# Shaping a nanobody against dephospho-CoA kinase

The nanobody in this study covers a patch of Neisseriaceae dephospho-CoA kinase where strands, loops and flanking helices meet. The surface offers exposed backbone groups, a pair of neighbouring aspartates, and leucine and tyrosine side chains.

Target sequence: MTAWIGLTGGIGSGKSQVAACFALLGVPVIDADKVAKQLTQTPNSTAMQQIAAEFGTQVLDSAGCLDRAAMREIVFADTQARQRLEGILHPLILQDIQIAQAACTNAVYGVIEVPTLIEHPTFQQLVLRILVVGCDEKVRIERVMQRSGLTEAAVRAIMQAQASDSERLQYADDYLDNTSSLHDLRDAVEKLHQKYSQIVVK

Starting nanobody: QVQLQESGGGLVQAGGSLRLSCAASGSILSRSAVGWYRQAPGKEREFVAAIFRNGSTKYADSVKGRFTISRDNAKNTVYLQMNSLKPEDTAVYYCAVKLFSLKSDKYWGQGTQVTVSS

Predicted structure:
Amino acid sequence: MTAWIGLTGGIGSGKSQVAACFALLGVPVIDADKVAKQLTQTPNSTAMQQIAAEFGTQVLDSAGCLDRAAMREIVFADTQARQRLEGILHPLILQDIQIAQAACTNAVYGVIEVPTLIEHPTFQQLVLRILVVGCDEKVRIERVMQRSGLTEAAVRAIMQAQASDSERLQYADDYLDNTSSLHDLRDAVEKLHQKYSQIVVK
Amino acid sequence: QVQLQESGGGLVQAGGSLRLSCAASGSILSRSAVGWYRQAPGKEREFVAAIFRNGSTKYADSVKGRFTISRDNAKNTVYLQMNSLKPEDTAVYYCAVKLFSLKSDKYWGQGTQVTVSS
Repeated sequence: MTAWIGLTGGIGSGKSQVAACFALLGVPVIDADKVAKQLTQTPNSTAMQQIAAEFGTQVLDSAGCLDRAAMREIVFADTQARQRLEGILHPLILQDIQIAQAACTNAVYGVIEVPTLIEHPTFQQLVLRILVVGCDEKVRIERVMQRSGLTEAAVRAIMQAQASDSERLQYADDYLDNTSSLHDLRDAVEKLHQKYSQIVVK
Repeated sequence: QVQLQESGGGLVQAGGSLRLSCAASGSILSRSAVGWYRQAPGKEREFVAAIFRNGSTKYADSVKGRFTISRDNAKNTVYLQMNSLKPEDTAVYYCAVKLFSLKSDKYWGQGTQVTVSS
């Protein structure tokens, strides 16, 4: 039976780089954001039918997929609308991840990348153990500004909407610091890989 | 239940050093994520340092380079070495252990007072 490690971290922490390091070692990686995207890019899917029923057809594009700009406008200013959308998507994302987990038959362990693992506890049931990726706040802010072109104030606003570093650390079983080089990160992931490869699930 | 006992607090001059210890029954501290937190009067409890199950450590920015967390598995003890102490480090220091994966709940010690005179 495959053990599943939940991988999370704040914006700019580099959790996708960590996931890529595990994938290069041959570890199965499930990306919860990709699962969510696939649900809303399939016309007439269960997700799209429920979204259209809840929000009306104005949130659909011409192909019957989610109009991301229209939905973002609705949920950005309205917390209840965001919660209604998440109430539709989270059960379907959970189901698709469980199907992907069941398809992994020969791995000792796998990794599920879930950026909001702490903020949304329902996804915590998918994992045995939580790995938090961290990075010095100044480095995170610089990385996001360079990548996105956002101002420091905009980056800090996004960070404030996420779980705090303190809150995230409370859930951490394991921790990786991604402040320094990619070489150091690969070495740290290799050490974790050695530990995780010895997990025994009854 | 789990019993955590902090020791090593006290009064010290600014620039001085203290070593805090957190001890527990059994092997709980060797197989769990363990943290040090502190609370000054009238302030919220704040994170200081942690050592995780994989051996990684994390420090608050205010203590980085001055404090070192370590674990002695043979003694089932976690230490916080505090160097170059400042008056703003004055607080009650708490040891906390995360017993169960997937829960944020921690078991807390009673705390030990650290007072740094200027």

Residues are numbered sequentially along each chain, not by an antibody scheme. The binder's second complementarity-determining region (CDR2) lies along target residues Asp173 to Tyr175, while its CDR3 reaches target Val127, Ile130, Gln170, Tyr171 and Asp173. Each step alters the best design so far, called the template, and is compared with it. All structures and binding effects here are computed and await experimental testing.

## 1. Aspartate at position 54

Aspartate in place of binder Asn54 brings a large predicted loss. Asn54 hydrogen-bonds through its backbone to target Asp174, bonds to the backbone of target Tyr175, and rests against target Leu192. The variant has no reliable pose, but a negative charge beside Asp174 is a plausible cause.

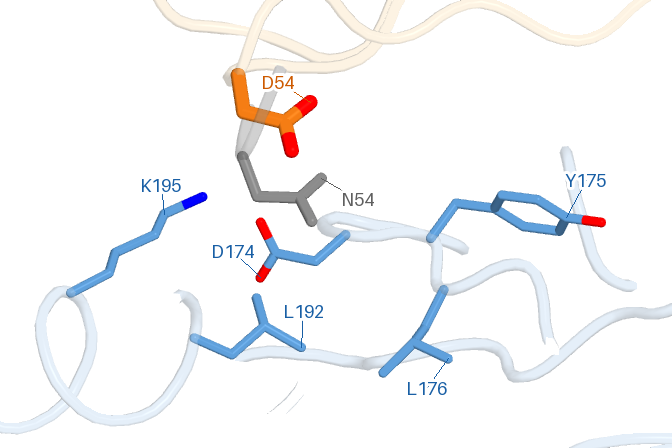
Aspartate (orange) in place of binder Asn54 (gray), with target Asp174, Tyr175 and Leu192 in blue. In every panel, a dashed line is a polar contact in that particular model; the description keeps to bonds found in a majority of the models.

## 2. Valine at 54, phenylalanine at 98

With valine in place of Asn54 and phenylalanine in place of Lys98, the nanobody is far less likely to bind, by the model. Lys98 forms a salt bridge with target Asp173 and lies against target Gln170 and Tyr171. Phenylalanine cannot supply that charge, and valine lacks asparagine's amide. No dependable complex emerges, and either change could be responsible.

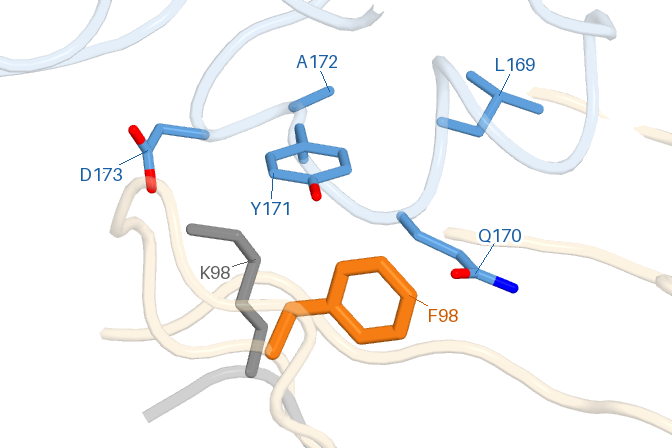
Phenylalanine in place of Lys98, overlaid on the template's pose near target Gln170, Tyr171 and Asp173.

## 3. Leucine at position 52

Leucine in place of binder Phe52 is predicted to impair binding severely. The ring nestles against target Leu169 and the stretch from Ala172 to Tyr175. The variant cannot be placed with confidence, which suggests that a smaller hydrophobic group cannot stand in for the broad, flat ring.

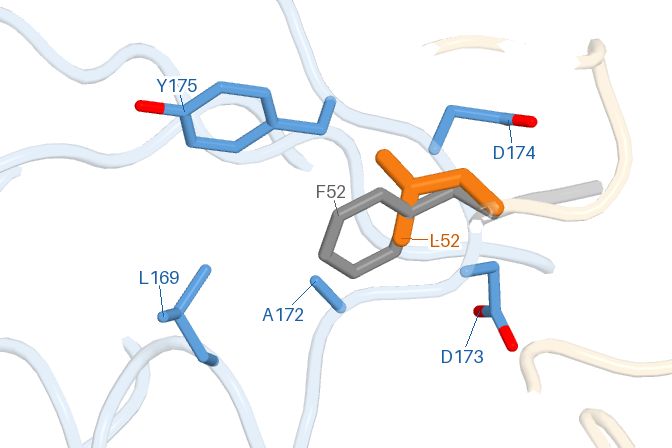
Leucine in place of Phe52, overlaid on the template's pose beside target Leu169 and Ala172 to Tyr175.

## 4. Isoleucine at position 52

Isoleucine in place of Phe52 also gives a large predicted loss, with no trustworthy pose. It is nonpolar but branches close to the backbone, a shape that probably fits poorly where the ring lies along the target.

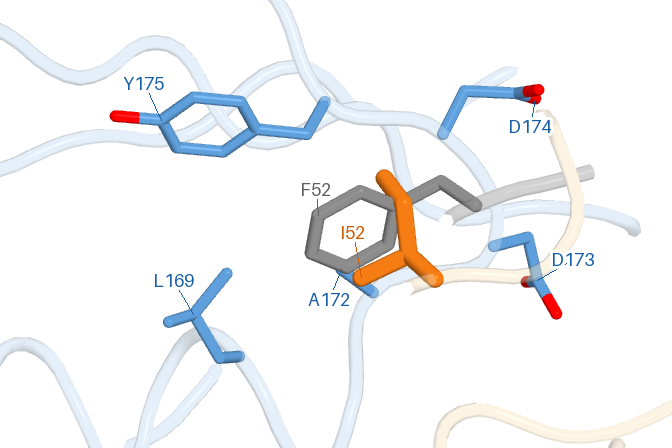
Isoleucine in place of Phe52, with target Leu169 and Ala172 to Tyr175.

## 5. Threonine at position 52

Threonine in place of Phe52 is predicted to diminish binding sharply. The variant's contacts are uncertain, but so short a side chain is unlikely to span the distance from target Leu169 to Tyr175.

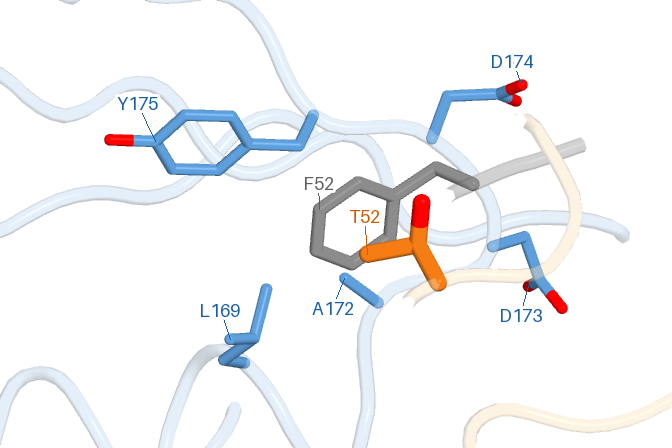
Threonine in place of Phe52, near target Leu169, Asp173 and Tyr175.

## 6. Histidine at position 54

Histidine in place of Asn54 leaves the nanobody much less likely to bind, by the model. No credible pose results. Histidine can form hydrogen bonds, so the site beside target Asp174 and Tyr175 may demand asparagine's size and geometry as well as its polarity.

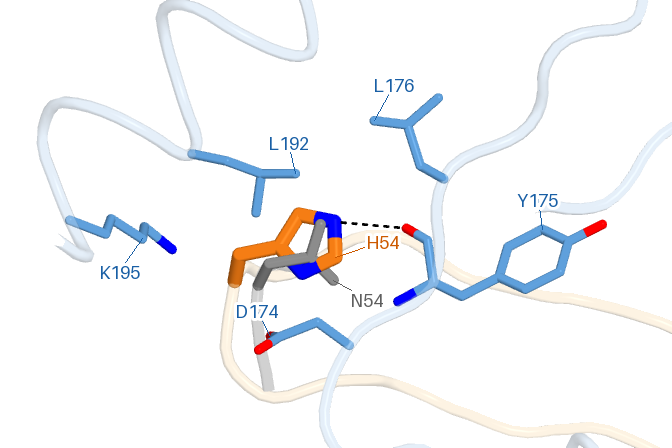
Histidine in place of Asn54, with target Asp174, Tyr175 and Leu192.

## 7. Aspartate at 56, valine at 57

Aspartate in place of Ser56, together with valine in place of Thr57, produces a predicted loss. Binder residue 56 still leans on target Tyr175 but gives up serine's hydrogen bond to that residue's backbone. Residue 57 only grazes Tyr175 in either form. The missing bond is the likelier cause, although the changes are not tested separately.

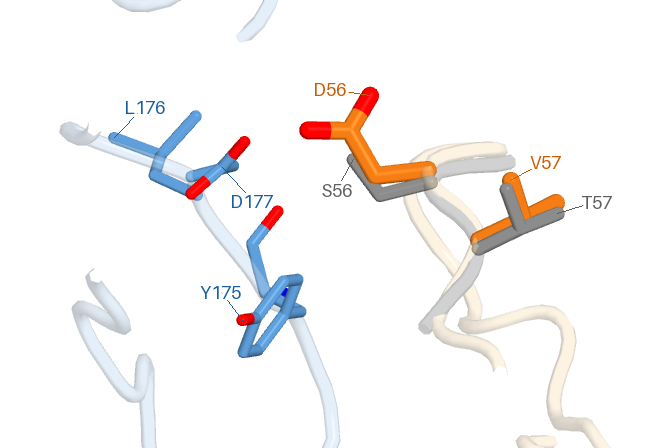
Aspartate and valine in place of Ser56 and Thr57, beside target Tyr175, Leu176 and Asp177.

## 8. Lysine at position 52

Lysine in place of Phe52 is predicted to impair binding greatly. A positive charge might seem suited to target Asp173 and Asp174, yet no reliable arrangement appears. Any attraction presumably fails to repay the loss of the ring's packing.

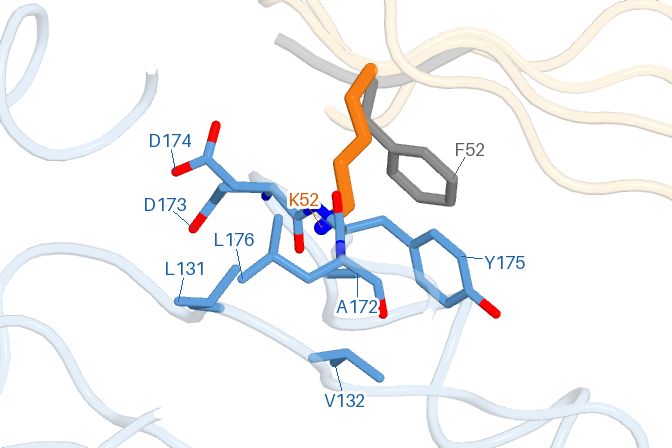
Lysine in place of Phe52, overlaid on the template's pose near target Ala172 to Leu176.

## 9. Proline at position 102

Proline in place of binder Leu102 is predicted to improve binding. Leucine presses against target Val127 and Ile130, whereas proline only brushes target Gln124, Val127 and Leu128. Binder Lys98 also loses its contact with target Gln170. These lighter contacts do not explain the gain, though proline may help by restricting the shape of CDR3. This variant becomes the template.

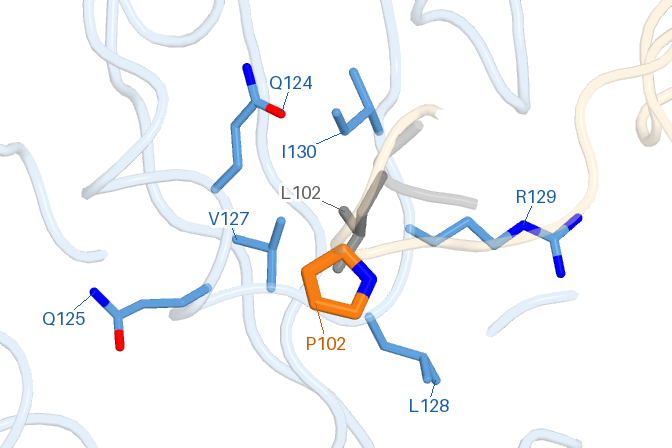
Proline in place of Leu102, with target Gln124, Val127, Leu128 and Ile130.

## 10. Serine at position 52

On the new template, serine in place of Phe52 causes a large predicted loss. The complex is too uncertain to interpret, but a small polar side chain would probably leave the ring's space against the target unfilled.

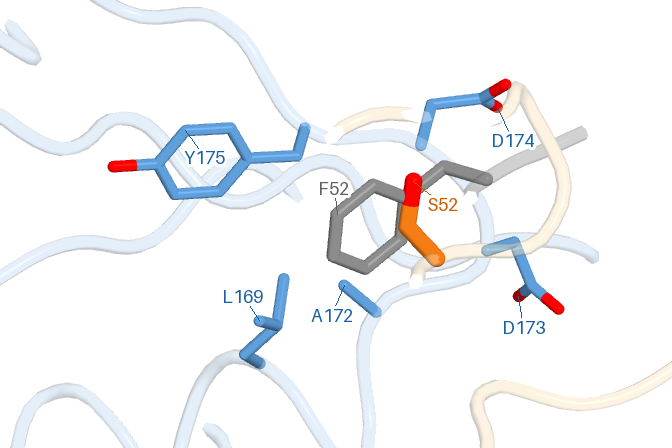
Serine in place of Phe52, with target Leu169 and Ala172 to Tyr175.

## 11. Leucine at 52 alongside Pro102

Leucine in place of Phe52, now with Pro102 present, again makes the nanobody far less likely to bind, by the model. As in step 3, no dependable pose forms. The altered CDR3 apparently does not relieve the need for the ring in CDR2.

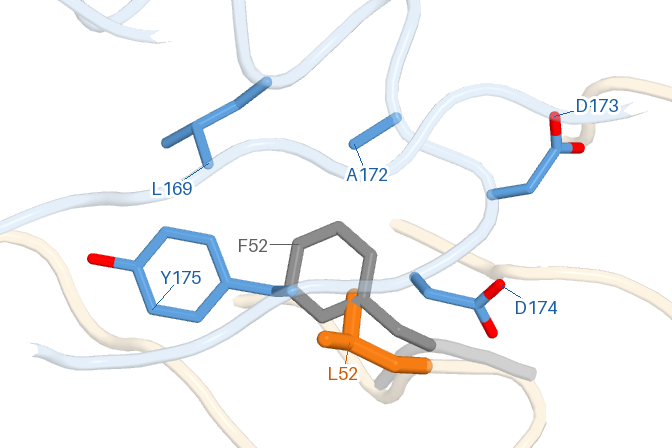
Leucine in place of Phe52, superimposed on the template's pose near target Leu169, Asp173 and Tyr175.

## 12. Alanine at 99 and 100

Alanines in place of binder Leu99 and Phe100 yield a predicted gain. Neither position touches the target consistently before or after, so the contacts offer no explanation. Trimming bulky side chains may let CDR3 settle more easily, but neither change can be credited alone. Both join Pro102 in the template.

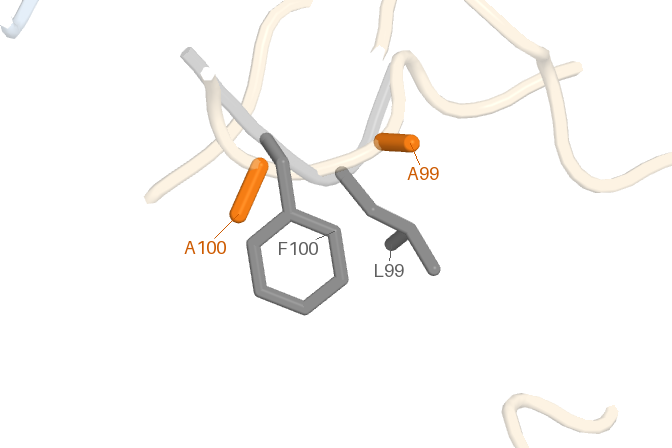
Alanines in place of Leu99 and Phe100, with no target residue near enough to draw.

## 13. Aspartate at 56, arginine at 104

Aspartate in place of Ser56 and arginine in place of Ser104 are together predicted to diminish binding. Arginine trades serine's contact with target Tyr171 for hydrogen bonds to the backbone of target Gln124 and Val127. Binder Arg53 gains a salt bridge with target Asp173, and binder Lys98 a bond to the Tyr171 backbone, while some packing against target Gln170 and Ala172 disappears.

As in step 7, Asp56 lacks the hydrogen bond to target Tyr175. That shared feature points to the value of Ser56, without clearing the arginine of blame.

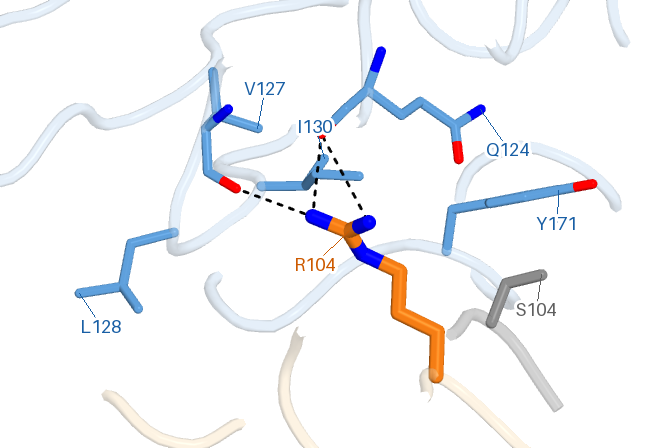
Arginine in place of Ser104, with target Gln124, Val127 and Tyr171.

## 14. Arginine at 54, glycine at 101

Arginine in place of Asn54, paired with glycine in place of Ser101, leads to a large predicted loss. In this template, Ser101 hydrogen-bonds to the backbone of target Leu128. Glycine removes its hydroxyl, and arginine is much longer than the asparagine beside target Asp174. The variant has no convincing pose. Steps 1 and 6 suggest that replacing Asn54 could account for this by itself.

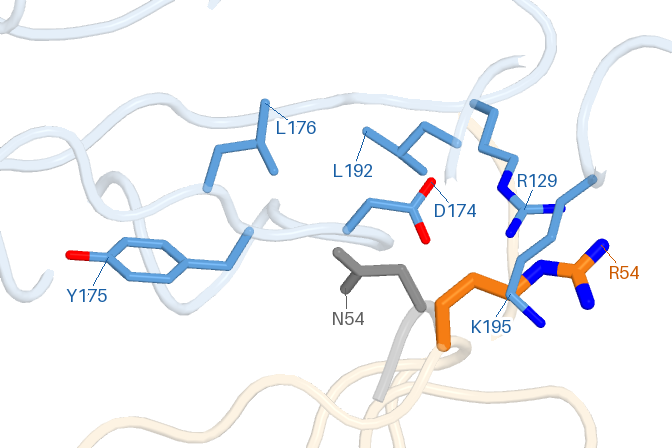
Arginine in place of Asn54, overlaid on the template's pose near target Asp174, Tyr175 and Lys195.

## 15. Valine at 33, tyrosine at 53

Valine in place of Ala33 and tyrosine in place of Arg53 are predicted to impair binding heavily. Valine, in CDR1, sits more firmly against target Asp173 than alanine does. Tyrosine keeps the backbone-to-backbone hydrogen bond with Asp173 and the contact with target Arg129, but loses arginine's packing against Asp173. Removing a like charge near Arg129 looks helpful, so the contacts explain the size of the loss poorly. Crowding by valine or the loss of positive charge near Asp173 may contribute.

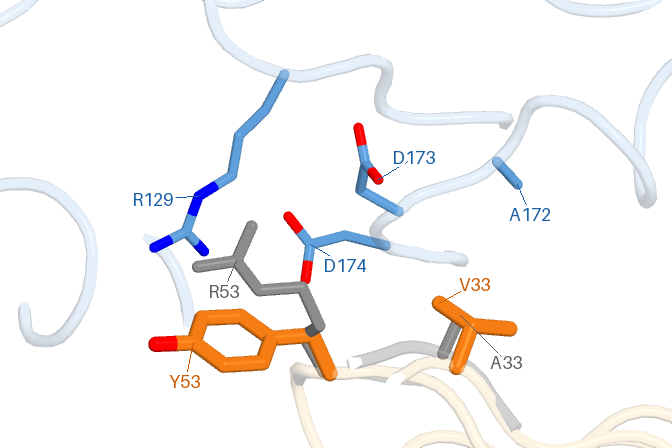
Valine and tyrosine in place of Ala33 and Arg53, with target Arg129 and Ala172 to Asp174.

## 16. Lysine at 52 alongside the altered CDR3

Lysine in place of Phe52, on the template carrying Ala99, Ala100 and Pro102, gives a large predicted loss. As in step 8, the nanobody cannot be positioned reliably, consistent with a flexible, charged chain being a poor substitute for the ring.

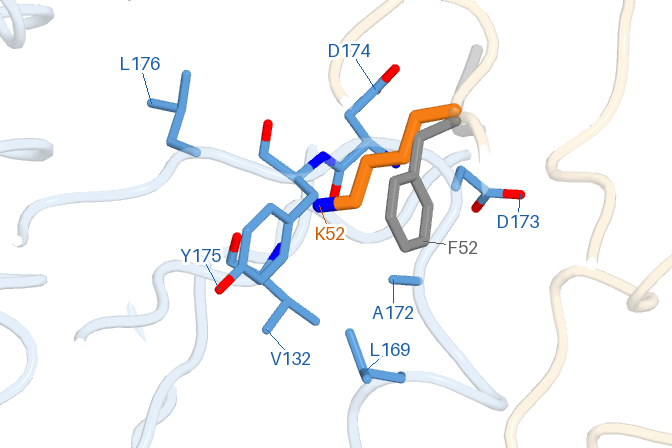
Lysine in place of Phe52, superimposed on the template's pose near target Leu169 and Ala172 to Leu176.

## 17. Glycine at position 103

Glycine in place of binder Lys103 is predicted to boost binding. Lysine makes no lasting contact, while glycine lightly touches target Gln124, Ile130, Gln170 and Tyr171. Binder Ser104 now rests against Gln170, and binder Lys106 exchanges its packing there for a hydrogen bond to the Gln170 backbone. Binder Phe52 loses its contact with target Leu169. Glycine's backbone freedom may let CDR3 fit the surface more closely, and the change enters the template.

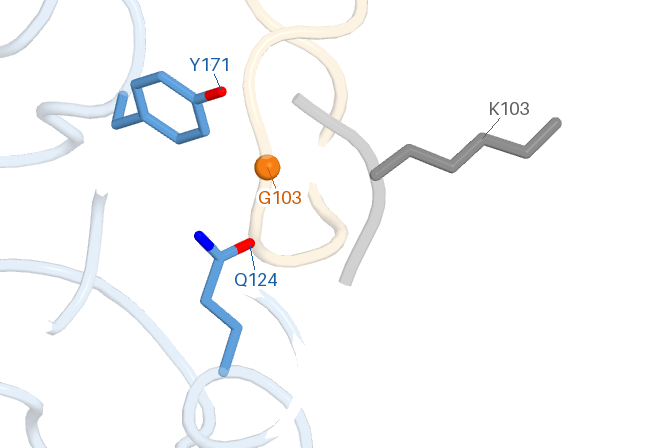
Glycine in place of Lys103, with target Gln124 and Tyr171.

## 18. Aspartate at position 102

With aspartate in place of Pro102, the nanobody is less likely to bind, by the model. Proline by now sits snugly against target Gln124, Val127 and Leu128, whereas aspartate holds no stable contact. Binder Ser104 loses its packing with target Gln170 and Tyr171, as does binder Lys98 with target Ala172. New contacts from binder Tyr37 to Gln170 and binder Phe52 to target Leu169 apparently do not compensate. A charge probably suits this largely nonpolar patch poorly, and proline is retained.

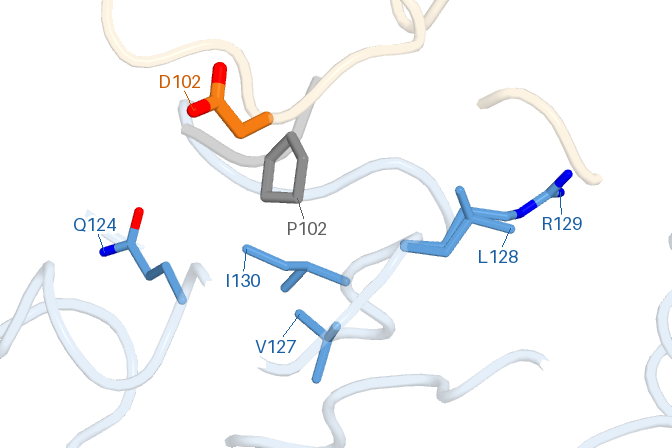
Aspartate in place of Pro102, with target Gln124, Val127 and Leu128.

## The resulting design

The best design is the template from step 17, which is far more likely to bind than the starting nanobody, by the model. Its changes all lie in CDR3: alanines in place of Leu99 and Phe100, proline in place of Leu102, and glycine in place of Lys103.

Final nanobody: QVQLQESGGGLVQAGGSLRLSCAASGSILSRSAVGWYRQAPGKEREFVAAIFRNGSTKYADSVKGRFTISRDNAKNTVYLQMNSLKPEDTAVYYCAVKAASPGSDKYWGQGTQVTVSS

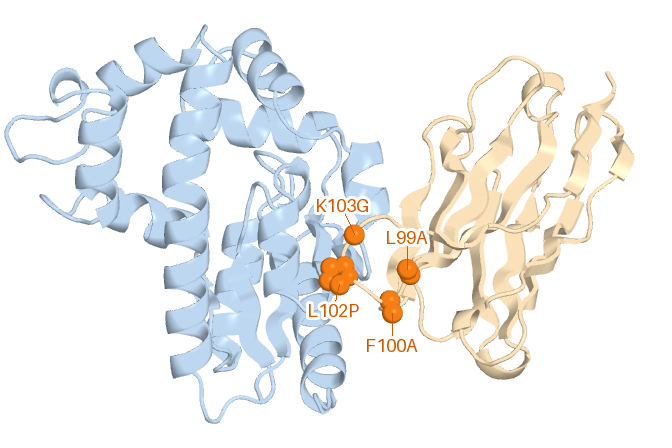
The final complex, with the target pale blue, the binder pale orange, and side chains that differ from the start as orange spheres.

## What this target wants from a binder

The predictions favor a CDR2 closely matched to target Ala172 through Tyr175. Binder position 52 calls for phenylalanine's broad ring over every aliphatic, polar or charged replacement tried. Position 54 calls for asparagine's compact, neutral amide. Ser56, which bonds to the target backbone, and Arg53 and Lys98, which lie against target Asp173, also appear worth keeping, although the evidence for them comes from paired changes.

In CDR3, the predictions favor compact side chains: proline at 102 against target Val127 and Leu128, glycine at 103, and the alanine pair at 99 and 100. In that setting, binder Ser104 and Lys106 engage the target helix at Gln170. The predictions argue against aspartate at 54 or 102, and probably at 56, and against giving up CDR2's ring packing or its hydrogen bonds to the target backbone.